# Minibinder design against Cyclin T1

Cyclin T1 target sequence: MEGERKNNNKRWYFTREQLENSPSRRFGVDSDKELSYRQQAANLLQDMGQRLNVSQLTINTAIVYMHRFYMIQSFTQFHRYSMAPAALFLAAKVEEQPKKLEHVIKVAHTCLHPQESLPDTRSEAYLQQVQDLVILESIILQTLGFELTIDHPHTHVVKCTQLVRDCTMSQTGKGTESQLL

Starting binder sequence: SDEFIRRNIEEFEEVGERLAELAKSGELSQEEALRKLRNAAGELLLRIHIYGEPRESFERILRRQ

This is the structural model for those sequences.
């Protein structure tokens, strides 16, 4: 987006200048902190996604959502650790691996507060977390202009993944072809 | 552009082949090679959907612990 300003339903290509002048920079988040926040969000999404047993494709979709979201909204207004569970919940639904909201909240708690017991699901605090996640999911939908489908280079990634795995597993060497039992 | 996407997919696939060779030789464990591949796939995805240009070289990604 060379010189394009703000947007609701636009294509999501950002110039290097736009990436370096994100909304967070206006609120005092320098470039090193913003990069750190983006990496922390991606790391949390990876951890939660693995614990939820969603595909890497779903995790990557949530990562794209977070990157696009924070080109419009500031990390100072929407904390990365609150947004990440909402982004993953949404991405799981979009990629047809839906997970229950309660499960997402519990996994996020485990990742962020591993030394603390899980929240009581009848508590006022837990019910507020449920409402907050649903609100944040709605904000992601509106911010991204409902453009939620991500065209992944999936075939190429799977091919390379299998290539790396086959290099070590080929040591068995036997004709273990499709004897599907 | 379509040519941009194609060239970046080819670069990614070259990285994948290099990682497979390193895993075969034992220079990387399978887990390390898959982790580096995941990081390279992440960069490819961001190039395609966010940046529209390379932001981080695949070589730097391969060197990263």
């Amino acid at each position: 987006m060379e010189g394009e300003r703000k947007n609701n339903n636009k294509r999501w290509y950002f110039t290097r200048e736009q990436l370096e002048n994100s909304p967070s920079r206006r609120f005092g988040v320098d470039s090193d902190k913003e990069l750190s926040y983006r990496q922390q969000a991606a790391n949390l999404l990876q951890d939660m996604g693995q614990r939820l047993n969603v595909s890497q494709l779903t995790i990557n979709t949530a990562i794209v959502y977070m990157h696009r979201f924070y080109m419009i909204q500031s990390f100072t207004q929407f904390h990365r650790y609150s947004m990440a569970p909402a982004a993953l919940f949404l991405a799981a639904k979009v990629e047809e691996q839906p997970k229950k909201l309660e499960h997402v909240i519990k996994v996020a708690h485990t990742c962020l507060h591993p030394q603390e017991s899980l929240p009581d699901t009848r508590s006022e605090a837990y019910l507020q977390q449920v409402q907050d996640l649903v609100i944040l999911e709605s904000i992601i939908l509106q911010t991204l202009g409902f453009e939620l489908t991500i065209d992944h280079p999936h075939t190429h990634v799977v091919k390379c993944t299998q290539l790396v795995r086959d290099c070590t597993m080929s040591q068995t060497g036997k004709g273990t072809e499709s004897q599907l039992l | 552009s379509d040519e941009f996407i194609r060239r970046n997919i080819e670069e990614f696939e070259e990285v994948g082949e290099r990682l497979a060779e390193l895993a075969k030789s034992g220079e990387l464990s399978q887990e390390e090679a898959l982790r580096k591949l995941r990081n390279a796939a992440g960069e490819l995805l961001l190039r395609i959907h966010i940046y529209g240009e390379p932001r981080e070289s695949f070589e730097r990604i391969l060197r990263r612990q």

All structures and outcomes here come from computed predictions of the interface, and no affinity was measured.

## Trial 1: L45A

Binder Leu45, in helix 2, lay against the target's Asn60, Val64 and His152. Shortening it to alanine was computed to be favorable, and the variant became the incumbent.

Ala45 kept only the Asn60 contact. Elsewhere, binder Glu17, Gln30 and Arg55 reached target Leu163, Thr168 and Arg16, respectively, while binder Ala41 left target Val157. The smaller side chain may have let the binder settle differently along the surface.

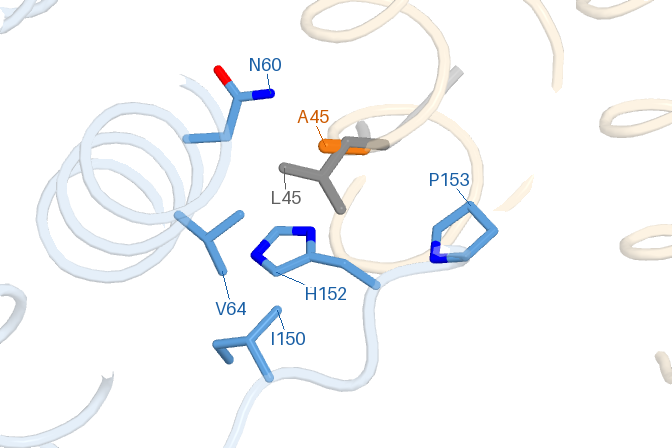
L45A beside target Asn60, Val64 and His152, with the old side chain in gray, the new one in orange and target residues in blue. In every panel, a dashed line is a polar contact in that particular model; the text follows the consensus of the predictions, so the two can differ.

## Trial 2: I9Q+E13Q+E17I+G42N

In binder helix 1, Ile9 touched target Pro153 and His156, Glu13 hydrogen-bonded to His156 and touched Cys160, and Glu17 met Leu163. Binder Gly42, in helix 2, only grazed target Asn60. Predicted binding was greatly reduced, so the incumbent stayed.

The variant could not be placed reliably on the target. Reworking much of the contact face of helix 1 may have been responsible, but no single mutation could be blamed.

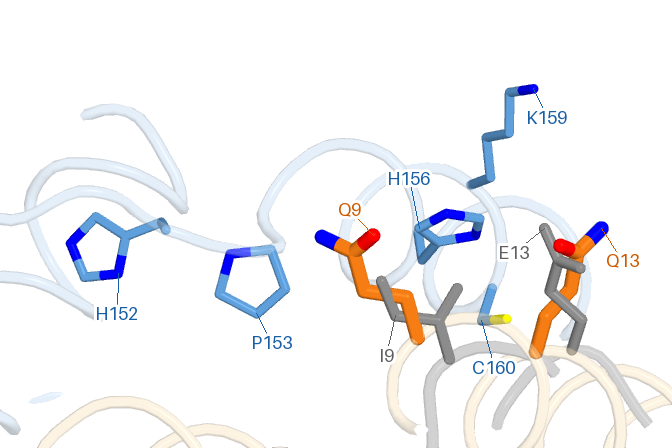
I9Q and E13Q near target Pro153, His156 and Cys160.

## Trial 3: F12H+E13L

Binder Phe12 rested on Val157 and Cys160 of a target helix, while its neighbor Glu13 engaged target His156 and Cys160. The pair was computed to be strongly unfavorable and was dropped.

No dependable bound structure emerged. Histidine is smaller and more polar than phenylalanine and probably suited the nonpolar patch less well, although leucine also removed the hydrogen-bonding group at binder position 13.

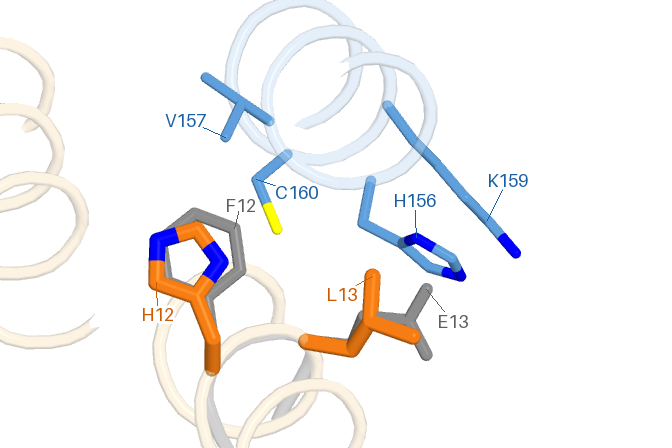
F12H and E13L near target His156, Val157 and Cys160.

## Trial 4: L37F+E43L+H49S+R55K

In binder helix 2, Leu37 sat on target Cys160 and Thr161, and Glu43 had no consistent partner. Binder His49 touched target Val64, Ile150 and Asp151, hydrogen-bonding to the Asp151 backbone and, through its own backbone, to Arg68. In the following loop, binder Arg55 lay against the like-charged target Arg16. Predicted binding was sharply reduced, and none of these mutations was kept.

The binding mode became uncertain. Phenylalanine might have crowded its site, or serine might have been too short to reach the Asp151 backbone.

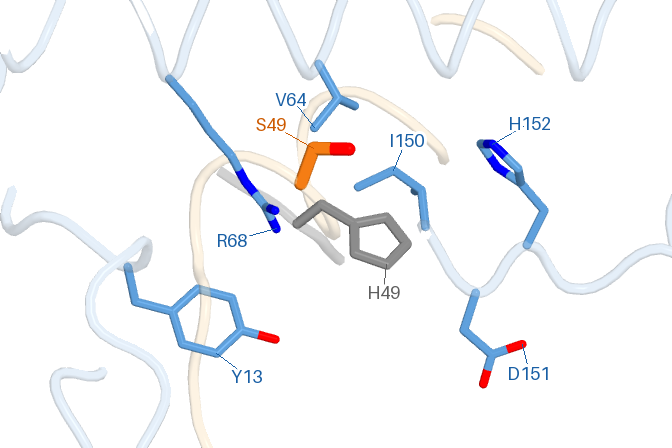
H49S, with the variant overlaid on the incumbent's pose, near target Val64, Arg68, Ile150 and Asp151.

## Trial 5: G42M+H49N

Binder Gly42 offered no side chain to target Asn60, while binder His49 sat among target Val64, Arg68, Ile150 and Asp151. With methionine and asparagine in their places, predicted binding was improved, giving a new incumbent.

Met42 packed against target Asn60 and Ile63. Asn49 lost Val64 but preserved the hydrogen bonds with Arg68 and the Asp151 backbone. Methionine plausibly filled unused space while the compact amide took over histidine's polar role, though their contributions were not separated.

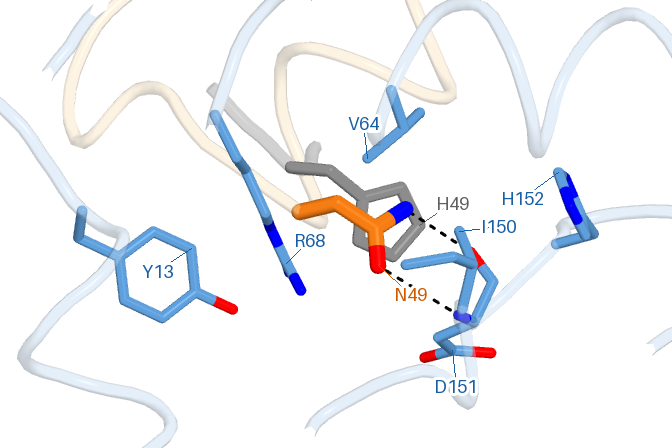
H49N among target Val64, Arg68, Ile150 and Asp151.

## Trial 6: L46I+Y51K

Binder Leu46, in helix 2, contacted target His67, and Tyr51, in the binder loop, contacted target Leu19. The combination was computed to be favorable and was carried forward.

Ile46 kept His67 and added target Ile63, a natural hydrophobic partner. Lys51 lay against target Tyr13 and formed backbone-to-backbone hydrogen bonds with target Trp12 and Phe14. Binder Glu13, Ile48 and Ile50 lost hydrogen bonds, however. The benefit may have come from better helix packing, a reseated loop, or both.

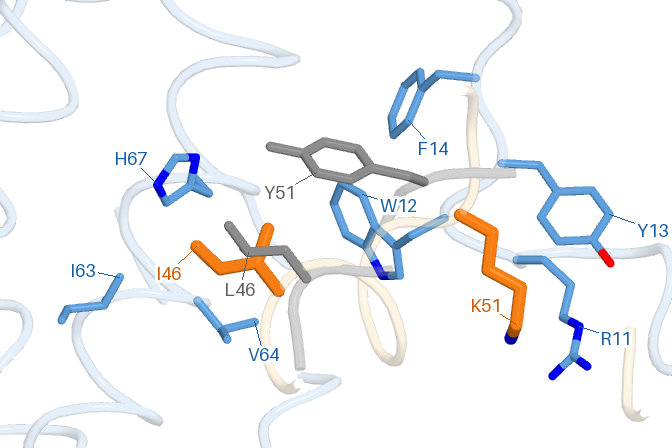
L46I and Y51K near target Trp12, Tyr13, Phe14, Ile63 and His67.

## Trial 7: A20I+K51Y

Binder Ala20, in helix 1, faced target Leu163 and Val164, while binder Lys51 ran along target Trp12, Tyr13 and Phe14. Predicted binding was reduced, and the incumbent held.

Ile20 extended its packing to target Cys167. Tyr51 retained Tyr13 and the Phe14 backbone bond but lost the bond to Trp12. A poorer loop fit may have outweighed the added packing, although a penalty from isoleucine could not be excluded.

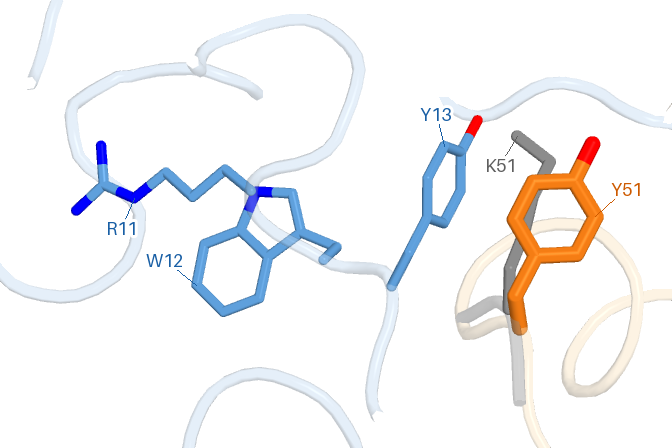
K51Y beside target Arg11, Trp12 and Tyr13.

## Trial 8: I46L+N49L

Binder Ile46 packed against target Ile63 and His67. Binder Asn49 touched target Val64 and Ile150 and made hydrogen bonds with Arg68 and Asp151. Placing leucine at both positions was computed to be highly unfavorable, and the variant was discarded.

Its position on the target was poorly defined. Since earlier incumbents had carried Leu46, N49L was the likelier cause: leucine resembles asparagine in shape, but its side chain cannot hydrogen-bond to the Asp151 backbone.

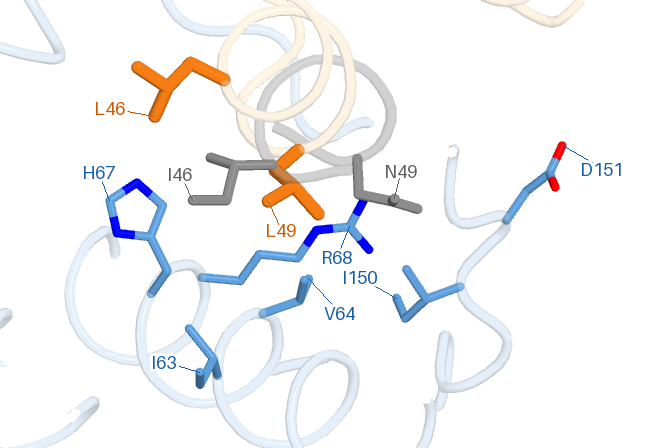
I46L and N49L near target Ile63, His67, Arg68 and Asp151.

## Trial 9: E13H+L37T+N49R+R55F

In the incumbent, binder Glu13 touched target Cys160, and binder Leu37 met target Cys160, Thr161 and Leu180. Binder Asn49 held its site by target Arg68 and Asp151, while binder Arg55 brushed target Leu19. This set left predicted binding much reduced and was not adopted.

There was no trustworthy complex to inspect. Threonine would offer less hydrophobic surface than leucine, and Arg49 would bring bulk and positive charge close to target Arg68. Either could have contributed.

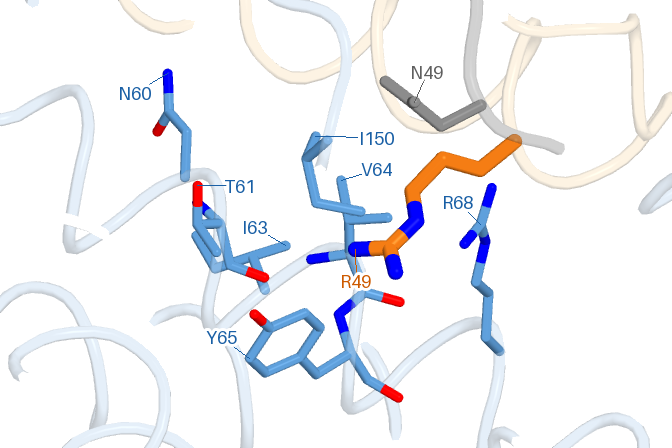
N49R, with the variant overlaid on the incumbent's pose, near target Val64, Arg68 and Ile150.

## Trial 10: N49A+E53D

Binder Asn49 linked target Arg68 and the Asp151 backbone, and Glu53, in the binder loop, formed a salt bridge with target Arg16. Shortening both side chains was computed to be strongly unfavorable, leaving the incumbent in place.

Ala49 kept target Val64 and its own backbone bond to Arg68, but lost Ile150 and Asp151. Asp53 still touched Arg16 without forming the salt bridge, and binder Lys51 lost its bond to target Trp12. The shorter residues apparently could not reach their polar partners, though the cost could not be divided between them.

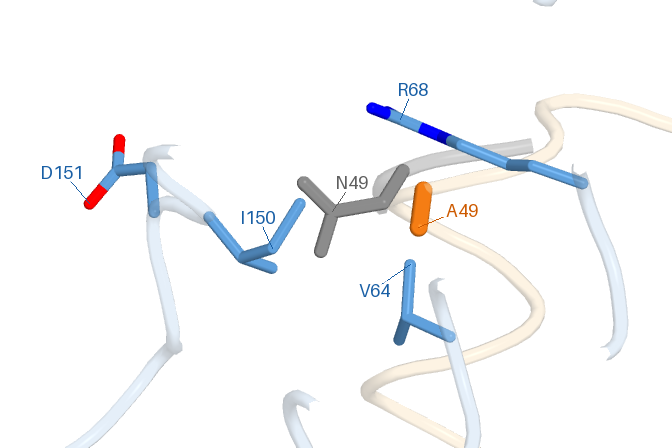
N49A near target Val64, Arg68, Ile150 and Asp151.

## Trial 11: I9E+I50T+R55L+R63E

Binder Ile9 touched target His156, and binder Ile50, at the end of helix 2, packed against target Phe14, His67 and Arg68. Binder Arg55 skimmed target Leu19, and binder Arg63, in helix 3, had no lasting target contact. Predicted binding was improved, and the whole set passed into the incumbent.

Glu9 hydrogen-bonded to target His156, as binder Glu13 again did. Leu55 packed against target Arg38, Gln39 and His67, with its backbone hydrogen-bonding to Gln39. Thr50 made only light contact, Glu63 had no steady partner, and binder Lys51 lost its backbone bonds to the target. The new interactions at positions 9 and 55 offered a plausible explanation, but neither was tested alone.

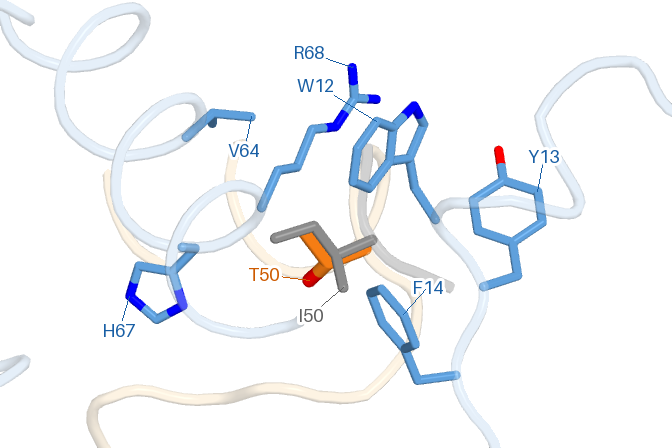
I50T near target Trp12, Tyr13, Phe14, His67 and Arg68.

## Trial 12: E13L

Binder Glu13 now hydrogen-bonded to target His156, formed a salt bridge with Lys159 and touched Cys160. With leucine there, predicted binding was essentially unchanged, and the incumbent kept glutamate.

Leu13 touched only His156, and binder Glu9 also lost its hydrogen bond to that residue. These polar interactions may have contributed little net stability, as often happens where water competes for them. The result pointed to F12H as the problem in trial 3, although the background had since changed.

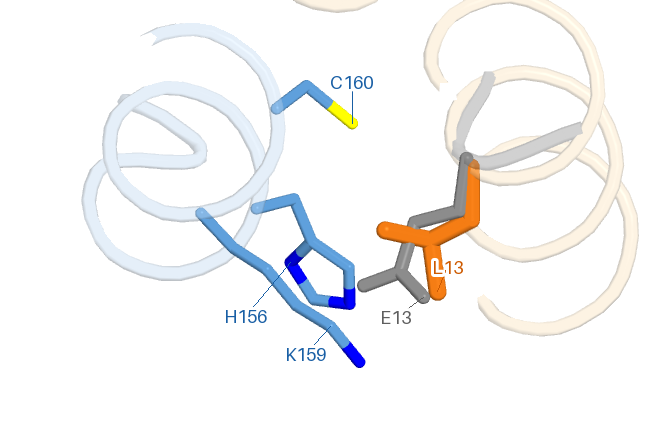
E13L beside target His156, Lys159 and Cys160.

## Trial 13: F12Q+A20G+L37M+E53Q

Binder Phe12 covered target His156, Val157 and Cys160, binder Ala20 met target Leu163 and Val164, and binder Leu37 met target Cys160 and Thr161. Binder Glu53 by now only grazed target Leu19 and His67. Predicted binding was severely reduced, so the set was abandoned.

No reliable placement was found. Glutamine removed an aromatic ring and glycine tends to destabilize helices, so weakened packing along the target helix was a reasonable but unisolated explanation.

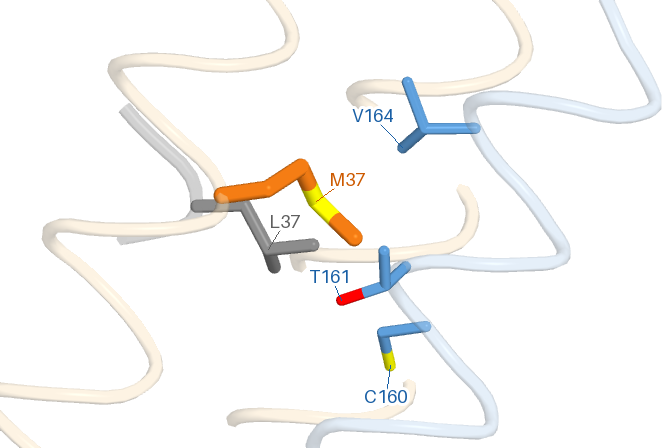
L37M, with the variant overlaid on the incumbent's pose, near target Cys160, Thr161 and Val164.

## Trial 14: M42L

Binder Met42 lay across target Asn60 and Ile63. Leucine left predicted binding about the same, and methionine was retained.

Leu42 reached the same partners, although binder Arg38 lost target Gln46 and binder Ile46 lost target Ile63. The site appeared to accept either hydrophobic side chain.

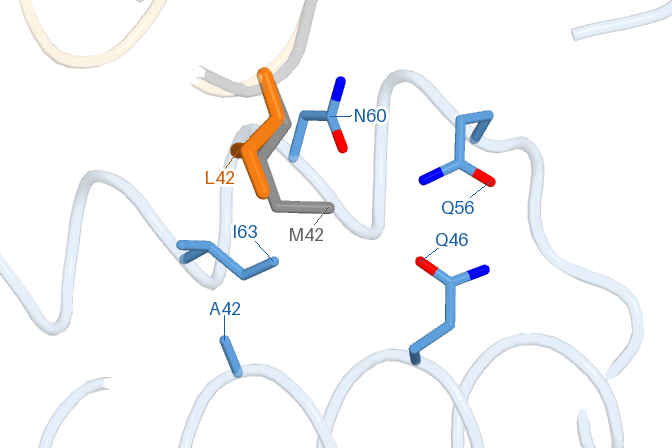
M42L near target Gln56, Asn60 and Ile63.

## Trial 15: K51Y

Binder Lys51 rested against target Tyr13. Tyrosine, introduced on its own, was computed to be unfavorable, and lysine stayed.

Tyr51 touched target Trp12 as well as Tyr13, but binder Ile48 lost its backbone hydrogen bond to Tyr13 and binder Leu55 lost hold of target Gln39. The rigid ring may have displaced neighboring parts of the binder, in keeping with trials 6 and 7.

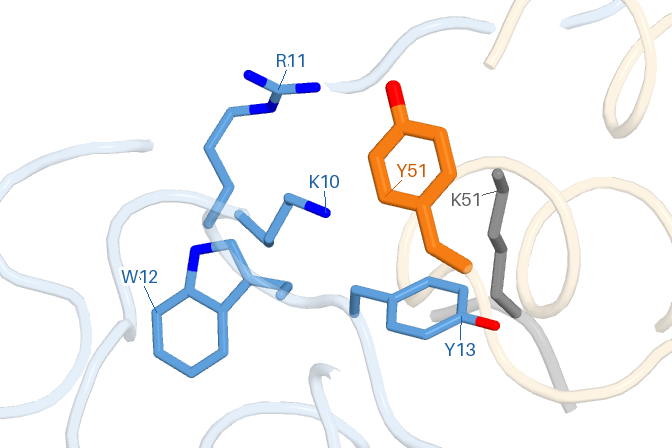
K51Y beside target Arg11, Trp12 and Tyr13.

## The final design and what the target favors

The best design was the incumbent from trial 11, carrying I9E+G42M+L45A+L46I+H49N+I50T+Y51K+R55L+R63E. Its interface was modelled with confidence, and its predicted binding was greatly improved over the start.

Final binder sequence: SDEFIRRNEEEFEEVGERLAELAKSGELSQEEALRKLRNAAMELAIRINTKGEPLESFERILERQ

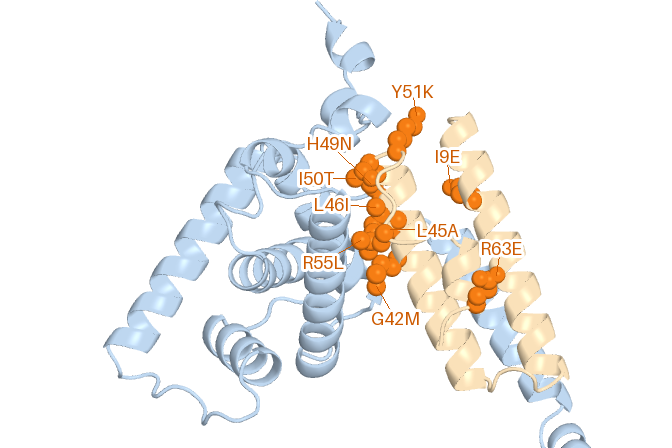
The final complex, with the target in pale blue, the binder in pale orange and side chains that differ from the start as orange spheres.

The predictions favored hydrophobic cover of the target helix from Val157 to Val164, supplied by binder Phe12, Ala20, Leu34, Leu37 and Ala41. Against target Asn60, Ile63 and His67, they favored methionine or leucine at binder position 42 and isoleucine at 46, with a small alanine at 45. At binder position 49 they favored asparagine, or earlier histidine, hydrogen-bonding to the target's Asp151 backbone. In the binder loop, lysine was preferred at 51, beside target Tyr13, and leucine at 55 packed near target Gln39. Glutamates at binder positions 9 and 13 suited target His156, though the latter was replaceable.

The predictions argued against tyrosine at binder position 51, polar replacements for binder Phe12, changes to binder Leu37, and serine, alanine, leucine or arginine at binder position 49. Of these warnings, only the one about position 51 rested on a single mutation, and the rest were inferred from combinations.